# Designing a minibinder against an MSBL1 toxin-antitoxin repressor

The target is the cytotoxic translational repressor of a toxin-antitoxin stability system from candidate division MSBL1.

Target sequence: MSESGPRKSVDIEVTSFFDSDAQDIADRHPEDWKRLSRALRRYERTGRGDIEKVSGTDNEIYRFKASRGLPRIFLLRAEGIEYLIGLEKRRTAYARHVLERMDDRAAEMLGVLDEEEP

Starting binder sequence: QLTAYELLQRFYRKHSAIFRLFFLYLARQAGIKVRINHISDEDIRALADRYEAKTGESIEETLKDVFGEEDFEELIRE

Backbone model:
């Protein structure tokens, strides 16, 4: 589908998957976490950012790069909302087992959303 | 005039997802353990009471840095 016109704000939600990943990573890099938050806020406001669709997954998953050295954030796009479903260190964010895990998380989220809609 | 606690509550209500992410940063700076999806009212009060004393930085200025001054002023006008 082609789209034209200015980029629009993005509706973002945080999942328990993301919360779990963040527990072990964010403590070491508090200023980097501030930079992550700022980059995500900009993405939320404008739809702009260094974001790339992940290839080889069954679900519509994106990888967001706020900066070269920062952990990567995984997003599931579903029903007009972008769900933060994962956070992974730069060195492993491209590994097959990580991508498969994010696809599993995406499938679980989509199952929950289907149950909540009559 | 808003207290630090009232200010944090307003940001949480208005910008829930990004606020929860940023709250993790603020809490770490103030020595408060939290999880993004389990931020309680008591966590917000603890931060409001301790952040500036612990860090030497203003909560107000730090929120402006992440959310932008225009959004901040709009929220405060309520």

All structures and binding outcomes described here are computed predictions, not measurements.

## Round 1: Phe22→Glu

The binder's Phe22, in helix 2, rests against target Lys34 and Ser37. The model suggests that Phe22→Glu leaves affinity about where it was, so the starting binder remains the working design. The binder shifts, and the glutamate forms a salt bridge with target Arg41 and hydrogen bonds with Trp33 and Ser37. These polar contacts may offset the loss of the aromatic ring.

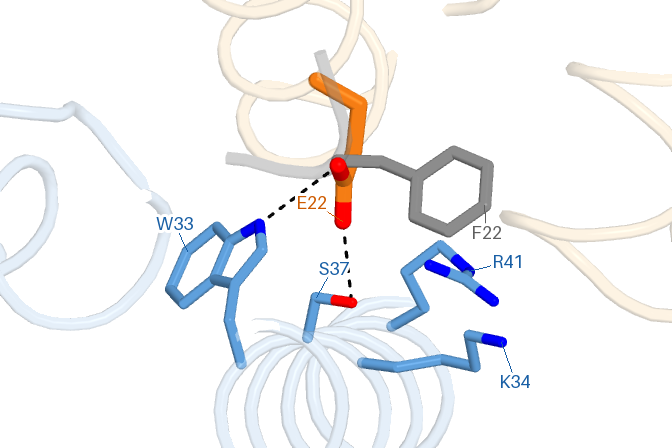
Phe22→Glu beside target Trp33, Lys34, Ser37 and Arg41, with the old side chain gray, the new one orange and target residues blue. Only one of the repeated predictions is pictured each time, with dashes for its possible hydrogen bonds; some don't hold up in repeat predictions, and the text doesn't count them.

## Round 2: Leu21→Glu + Phe22→Leu

In binder helix 2, Leu21 lies against target Phe18 and Trp33, while Phe22 meets Lys34 and Ser37. The likely effect of the pair is that binding gets much weaker, and both are dropped. Glu21 sits among the target's Val14, Phe18 and Trp33, close to Asp19, and Leu22 only grazes Trp33. A carboxylate in nonpolar surroundings beside a like charge is probably costly, although the two mutations are not separated.

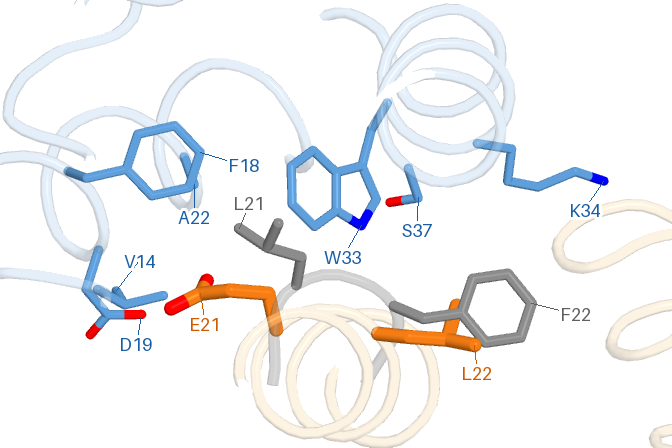
Leu21→Glu + Phe22→Leu near target Phe18, Asp19, Trp33 and Ser37.

## Round 3: Ala17→Tyr + Arg20→Asn

Earlier in the same helix, binder Ala17 touches target Ile12, and Arg20 brushes Glu13 and Val14. Predicted binding strength for this variant seems lower than for the working design, which stands. Tyr17 reaches both Ile12 and Val14 on the target, while Asn20 makes no lasting contact and binder Phe22 leaves target Lys34. These small changes do not clearly explain the decline.

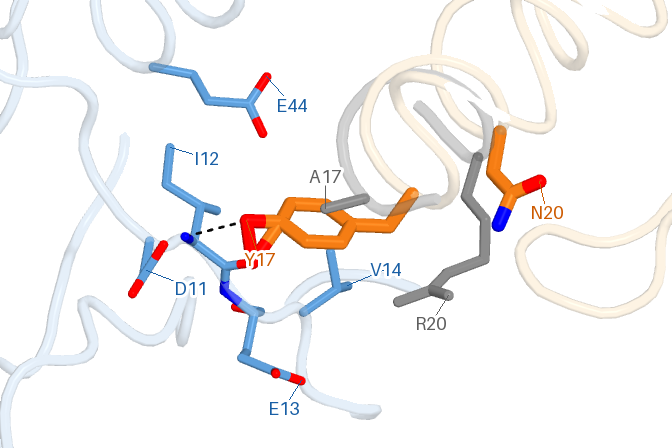
Ala17→Tyr + Arg20→Asn beside target Ile12, Glu13 and Val14.

## Round 4: Val66→Ile

Val66, in binder helix 4, contacts target Ser37. The model suggests that Val66→Ile raises affinity, and the variant becomes the working design. Ile66 lies against target Lys34 and Arg38, with a backbone hydrogen bond to the latter. Binder Phe22 trades target Lys34 for Arg38, and binder Arg28 and Val34 gain hydrogen bonds to target Gln23. Lysine and arginine have long hydrocarbon stems, which the larger isoleucine may cover better than valine can.

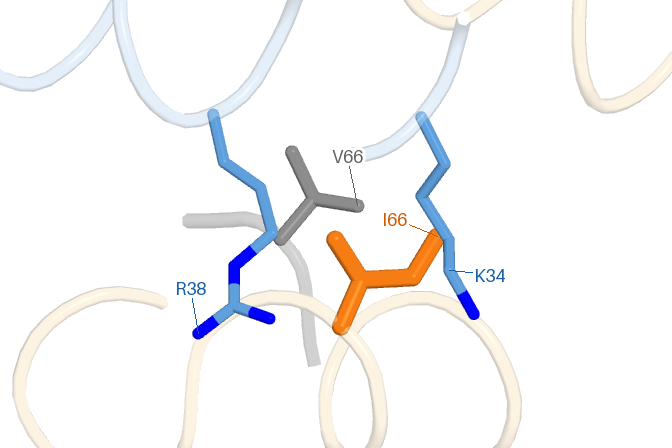
Val66→Ile with target Lys34 and Arg38, the old binder superimposed on the new pose.

## Round 5: Leu21→Lys + Phe22→Pro

Binder Leu21 now nestles against target Trp33, Ser37 and Leu40, with a backbone hydrogen bond to Trp33. Its neighbor Phe22 meets target Ser37 and Arg38. The likely effect of the mutations is that binding gets far weaker, so neither is kept. The model cannot place this binder with confidence. Lysine would bring charge to a largely nonpolar site, and proline, lacking an amide hydrogen, could disrupt helix 2. Either might be responsible.

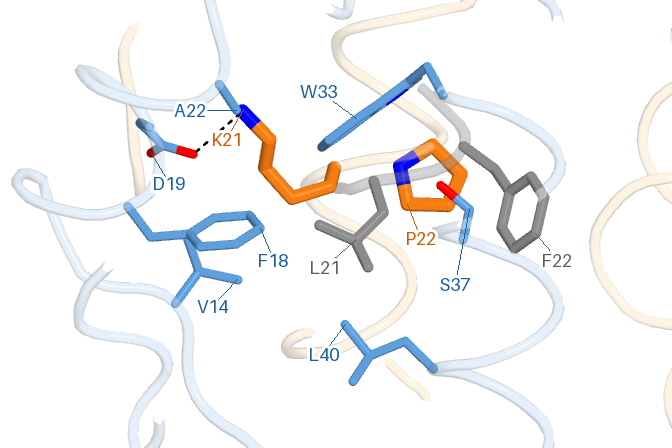
Leu21→Lys + Phe22→Pro with target Phe18, Trp33, Ser37 and Leu40.

## Round 6: Arg35→Asn + Ile76→Val

Arg35, in a binder loop, lies against target Asp19, forms a salt bridge with it and hydrogen-bonds to Ser20. Ile76, in binder helix 5, has no regular contact with the target. Predicted binding seems far weaker than for the working design, and the pair is discarded. Neither new residue holds on to the target, and binder Leu21 loses its contact with target Leu40 and its hydrogen bond to Trp33. The loop mutation is the likelier cause because it removes direct interactions.

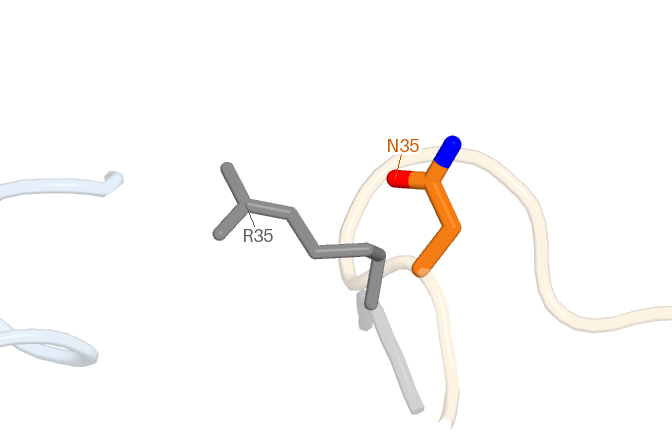
Arg35→Asn, with the old binder superimposed on the new pose and no target residue near enough to draw.

## Round 7: Arg35→Asn

Binder Arg35, the partner of target Asp19 and Ser20, now changes alone. The model suggests that Arg35→Asn leaves affinity far lower, and it is rejected. This mutation is therefore enough to produce a large predicted loss without Ile76→Val. Asn35 again finds no stable partner, while binder Val34 loses its hydrogen bond to target Gln23 and binder Ile36 leaves target Val14. The short side chain appears to loosen the surrounding loop.

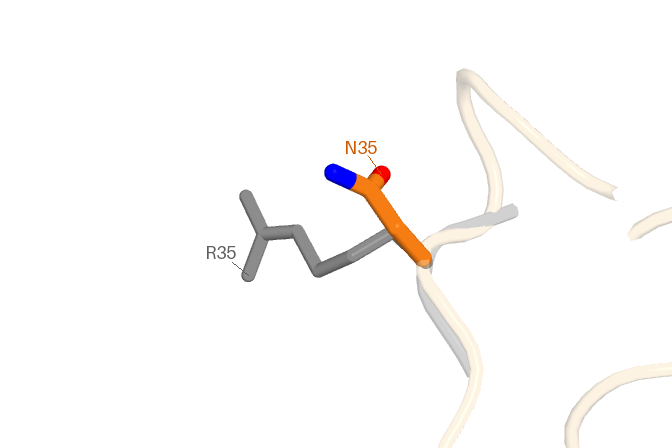
Arg35→Asn alone, with the old binder overlaid on the new pose and no target residue within drawing range.

## Round 8: Phe22→Gln + Asn37→Gln

Binder Phe22 rests on target Ser37 and Arg38. In the binder loop, Asn37 touches target Asp19 and makes a backbone hydrogen bond to it. The likely effect of the two glutamines is that binding gets weaker, and the working design is unchanged. Gln37 keeps that bond, adds one to the backbone of target Val14 and reaches Thr15 and Ser16. Gln22 retains only target Ser37, and binder Leu21 leaves target Leu40. Lost packing along helix 2 may outweigh the loop's new contacts.

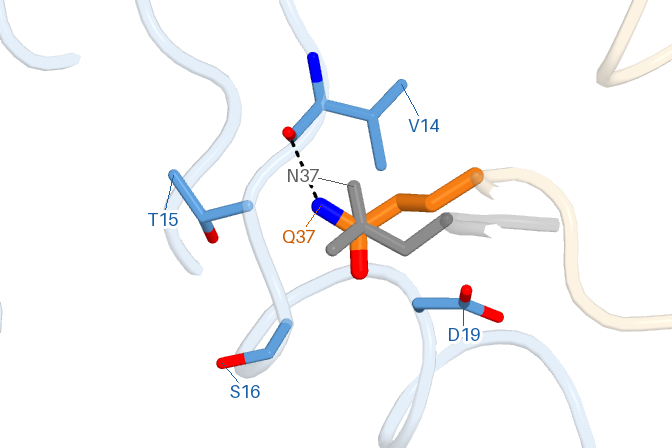
Asn37→Gln beside target Val14, Thr15, Ser16 and Asp19.

## Round 9: Leu24→Trp

Leu24, in binder helix 2, sits against target Ala26 and Trp33. Predicted binding strength for Leu24→Trp seems lower than for the working design, so leucine stays. Tryptophan keeps both contacts and adds target Asp27. However, binder Phe22 separates from target Ser37 and Arg38, and binder Arg28 loses its hydrogen bond to target Gln23. The bulky ring probably prevents the rest of the helix from seating as well.

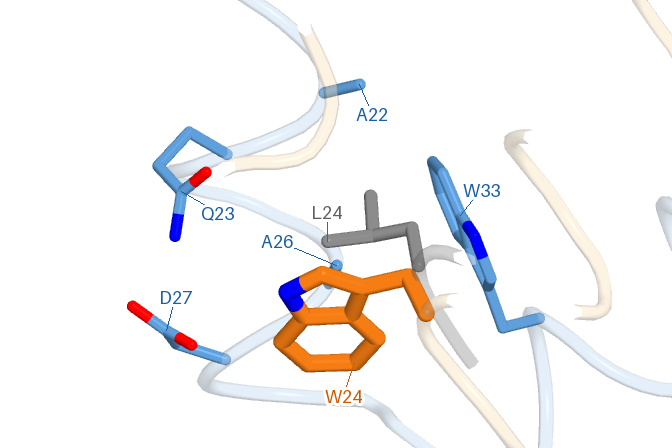
Leu24→Trp with target Ala26, Asp27 and Trp33.

## Round 10: Asn37→Met + Asp65→Glu

Binder Asn37 contacts target Asp19, while Asp65, in binder helix 4, has no persistent partner on the target at this stage. The model suggests that the pair increases affinity, and both enter the working design. Met37 preserves the backbone hydrogen bond to target Asp19 and stretches across Val14, Thr15 and Ser16. Glu65 remains unengaged, and binder His15 gains a hydrogen bond to target Glu44. Methionine's flexible, nonpolar chain is a plausible source of the gain, but it is not tested alone.

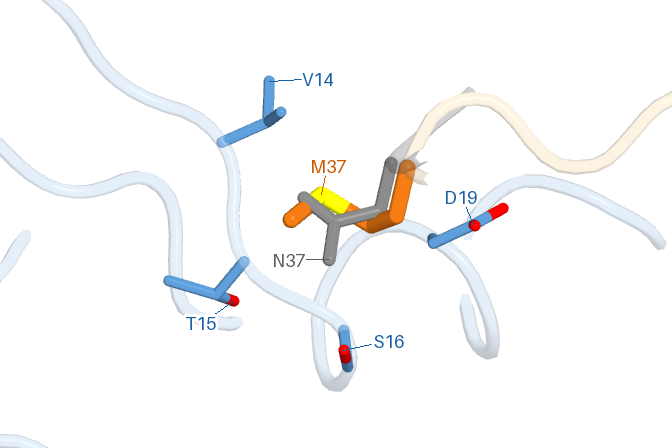
Asn37→Met alongside target Val14, Thr15, Ser16 and Asp19.

## Round 11: Arg35→Leu

Binder Arg35 now lies over target Asp19 and Gln23, with a salt bridge to Asp19 and a hydrogen bond to Ser20. The likely effect of Arg35→Leu is that binding gets neither stronger nor weaker, and arginine is retained. Leucine gives up the polar interactions but still covers target Asp19 and Gln23. Set beside the asparagine results, this suggests that packing against the target matters more here than positive charge.

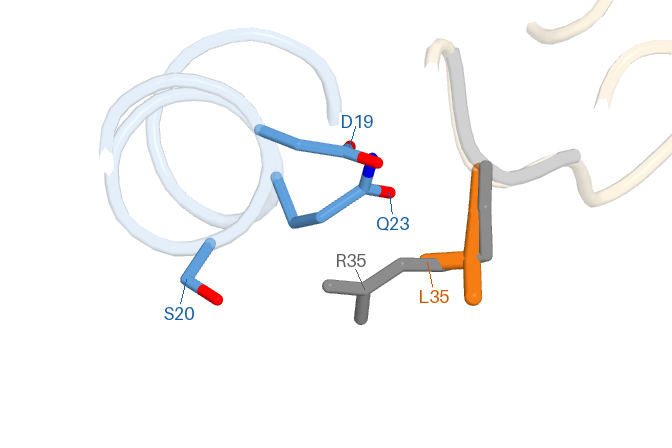
Arg35→Leu beside target Asp19, Ser20 and Gln23.

## Round 12: Gln29→Met + Arg35→Asp

Gln29, in binder helix 2, just grazes target Pro30, while binder Arg35 engages target Asp19, Ser20 and Gln23. Predicted binding seems weaker than for the working design, and the pair is set aside. Met29 only skims target Pro30 and Glu31. Asp35 brings a negative charge close to target Asp19, and binder residues 36 and 37 lose their backbone hydrogen bonds to it. Repulsion and lost packing probably unsettle the loop, though a contribution from Met29 cannot be excluded.

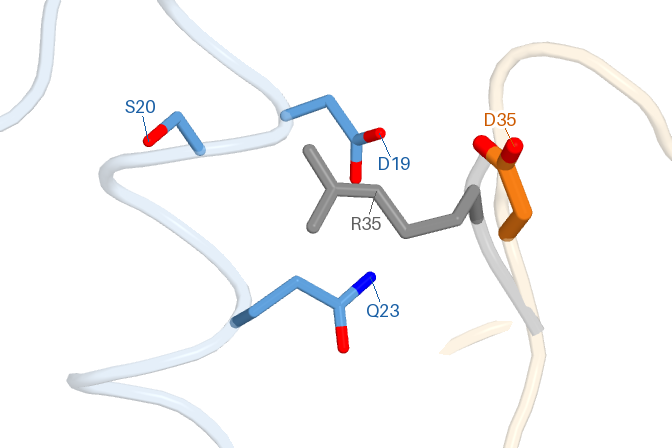
Arg35→Asp near target Asp19, Ser20 and Gln23.

## Round 13: Glu74→Asn

Glu74, in binder helix 5, forms a salt bridge with target Arg45. The model suggests that Glu74→Asn leaves affinity essentially unchanged, and the working design keeps glutamate. Asn74 has no stable contact with the target, while binder Glu65 picks up a salt bridge to target Lys34. The original bridge may be worth little, as is common for exposed ion pairs, or the new one may compensate.

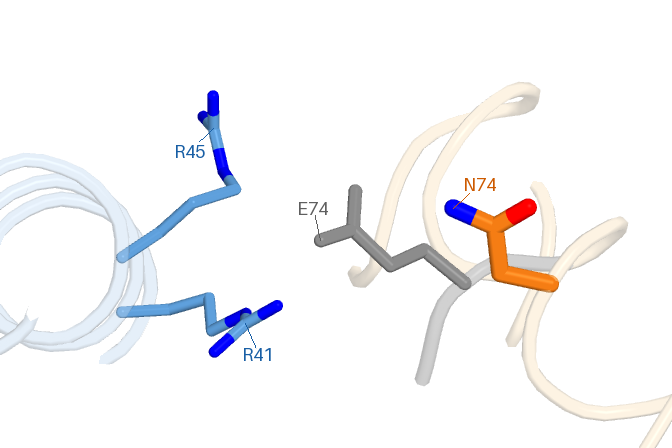
Glu74→Asn with target Arg41 and Arg45.

## Round 14: Arg20→Tyr + Phe67→His

Binder Arg20 lightly touches target Val14, and Phe67, in binder helix 4, leans on target Arg41. The likely effect of the pair is that binding stays about as strong, and it is not adopted. Tyr20 covers target Val14, Phe18 and Ala22 and hydrogen-bonds to Asp19. His67 keeps target Arg41 and adds a hydrogen bond to Ser37. Meanwhile, binder Leu21 and Arg28 lose their hydrogen bonds to target Trp33 and Gln23, respectively, so gains and losses may cancel.

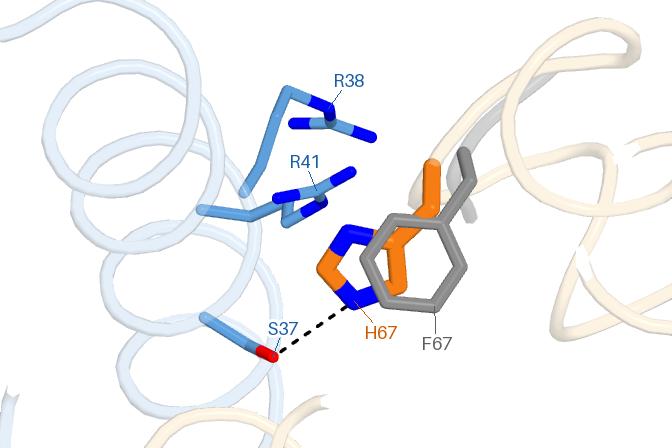
Phe67→His beside target Ser37, Arg38 and Arg41.

## Round 15: Ile18→Met + Ile36→Leu

Ile18, in binder helix 2, contacts target Leu40, Arg41 and Glu44. In the binder loop, Ile36 meets target Val14, Phe18 and Asp19, with a backbone hydrogen bond to Asp19. Predicted binding strength for this variant seems higher, and it becomes the working design. Both new residues keep those contacts, with Met18 also reaching target Ile12 and Leu36 reaching target Trp33. Side chains of similar size but different shape may fit this nonpolar surface better, although neither mutation can be credited individually.

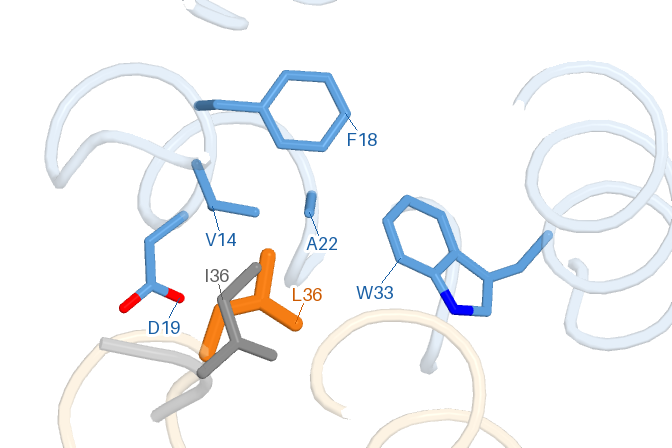
Ile36→Leu among target Val14, Phe18, Asp19 and Trp33.

## Round 16: Arg35→Asn

In the updated loop, binder Arg35 still lies against target Asp19 and Gln23 and forms a salt bridge with Asp19. The model suggests that Arg35→Asn lowers affinity, though less severely than before, and arginine stays. Asn35 now hydrogen-bonds to target Asp19, but binder Leu36 leaves target Trp33 and binder Met37 loses its backbone bond to Asp19. A hydrogen bond apparently cannot replace the packing that arginine or leucine provides.

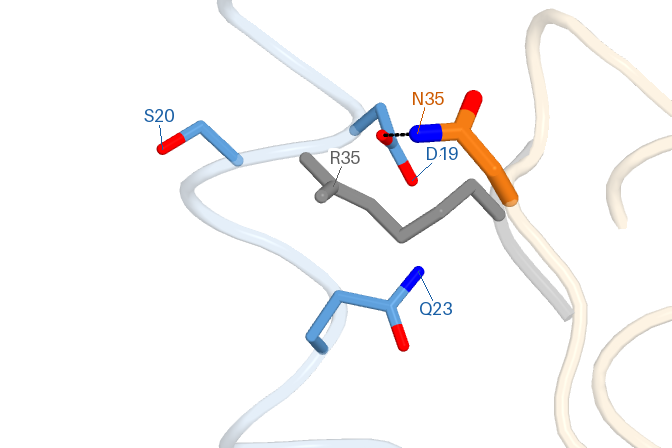
Arg35→Asn next to target Asp19, Ser20 and Gln23.

## Round 17: Arg28→Ser + Ala30→Val

In binder helix 2, Arg28 forms a salt bridge with target Asp27 and a hydrogen bond with Gln23, while binder Ala30 has no regular target contact. The likely effect of the pair is little change in binding, and the working design stands. Ser28 only brushes target Ala26 and Asp27, and Val30 stays clear of the target. Binder Val34 gains a backbone hydrogen bond to target Gln23, which may help explain why the arginine appears dispensable in this combination.

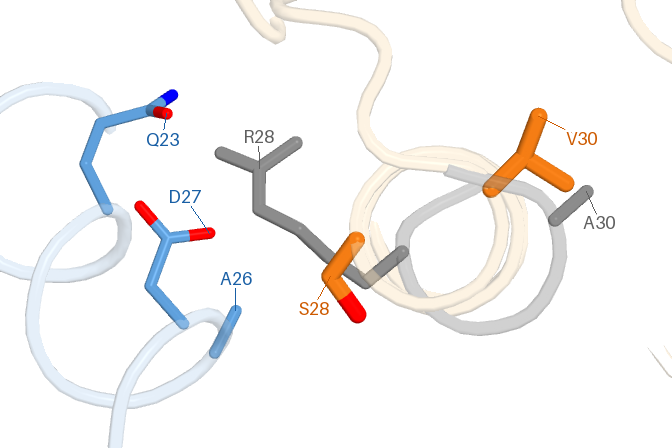
Arg28→Ser + Ala30→Val with target Gln23, Ala26 and Asp27.

## Round 18: Tyr25→Asp + Val34→Asn

Tyr25, in binder helix 2, lies against target Pro30 and Lys34 and hydrogen-bonds to Glu31. Val34, in the binder loop, makes only slight contact with target Gln23. Predicted binding seems far weaker than for the working design, and both mutations are discarded. Asn34 makes a backbone hydrogen bond to target Gln23, but Asp25 scarcely reaches target Pro30, Trp33 or Lys34. Losing the broad aromatic ring is the likelier cause, though that change is not isolated.

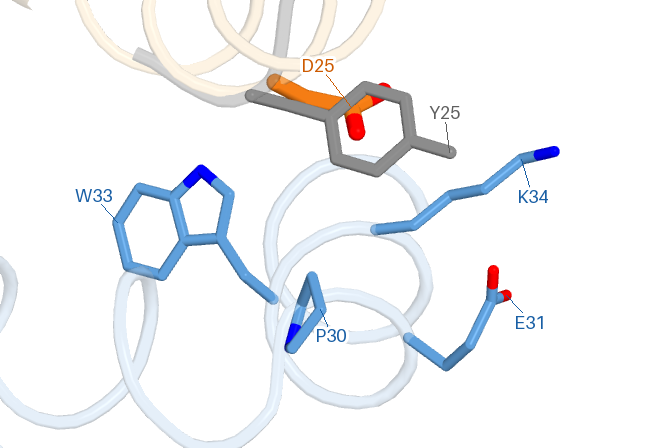
Tyr25→Asp near target Pro30, Glu31, Trp33 and Lys34.

## Round 19: Leu36→Ser + Asp71→Glu

Binder Leu36 sits among target Val14, Phe18, Asp19 and Trp33. Asp71, in binder helix 5, forms salt bridges with target Arg41 and Arg45. The model suggests that the pair reduces affinity, so neither is carried forward. Ser36 merely grazes target Asp19 and Gln23, and binder Arg35 loses its salt bridge to Asp19. Glu71 keeps the charge but forms neither of the aspartate's bridges. Lost nonpolar packing and altered charge geometry could both contribute.

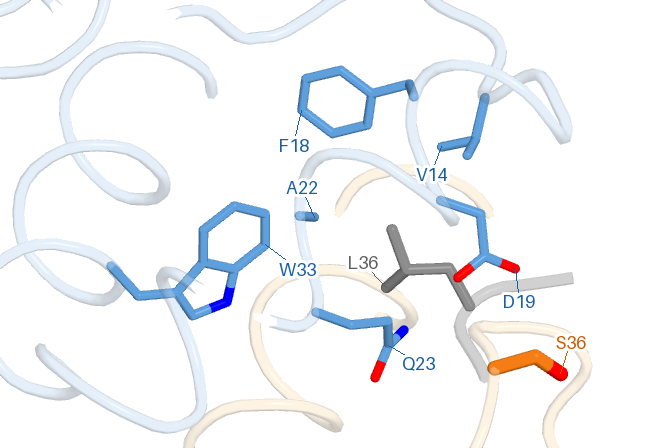
Leu36→Ser with target Val14, Phe18, Asp19, Gln23 and Trp33.

## The final design

The best design is the one from round 15, carrying Ile18→Met + Ile36→Leu + Asn37→Met + Asp65→Glu + Val66→Ile. It is predicted to bind far more strongly than the starting binder, and its interface is modelled with confidence.

Final binder sequence: QLTAYELLQRFYRKHSAMFRLFFLYLARQAGIKVRLMHISDEDIRALADRYEAKTGESIEETLKEIFGEEDFEELIRE

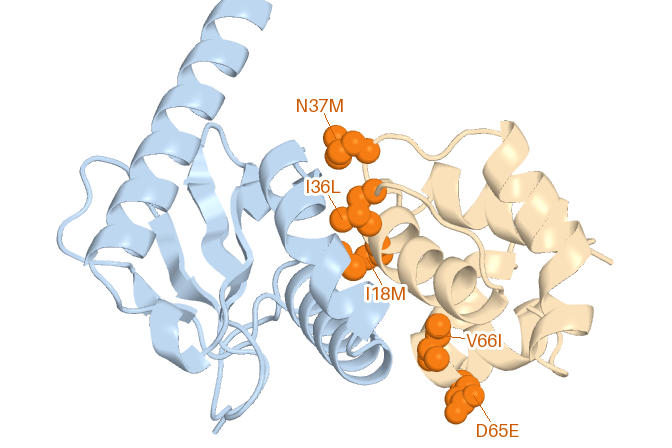
The final complex, with the target pale blue, the binder pale orange and side chains that differ from the start shown as orange spheres.

## What this target wants from a binder

The predictions favor well-fitted nonpolar side chains along binder helix 2, although much of the evidence comes from paired mutations. Met18 spans target Ile12, Leu40 and Arg41, and Leu21 and Leu24 flank target Trp33. Binder Tyr25 lays its ring against target Pro30 and Lys34. Binder position 22 is more permissive, accepting phenylalanine or glutamate.

In the binder loop, the predictions favor arginine or leucine at position 35 to cover target Asp19 and Gln23. Leucine at 36 and methionine at 37 pack around target Val14 while keeping backbone hydrogen bonds to Asp19. Farther along the binder, isoleucine at 66 suits target Lys34, and aspartate at 71 pairs with target Arg41 and Arg45. The salt bridges from binder Arg28 and Glu74 appear optional.

The predictions disfavor designs with a charge at binder position 21, proline at 22, tryptophan at 24, or a short polar side chain at 25, 35 or 36. Modest changes in nonpolar size and shape that preserve neighboring contacts fare best.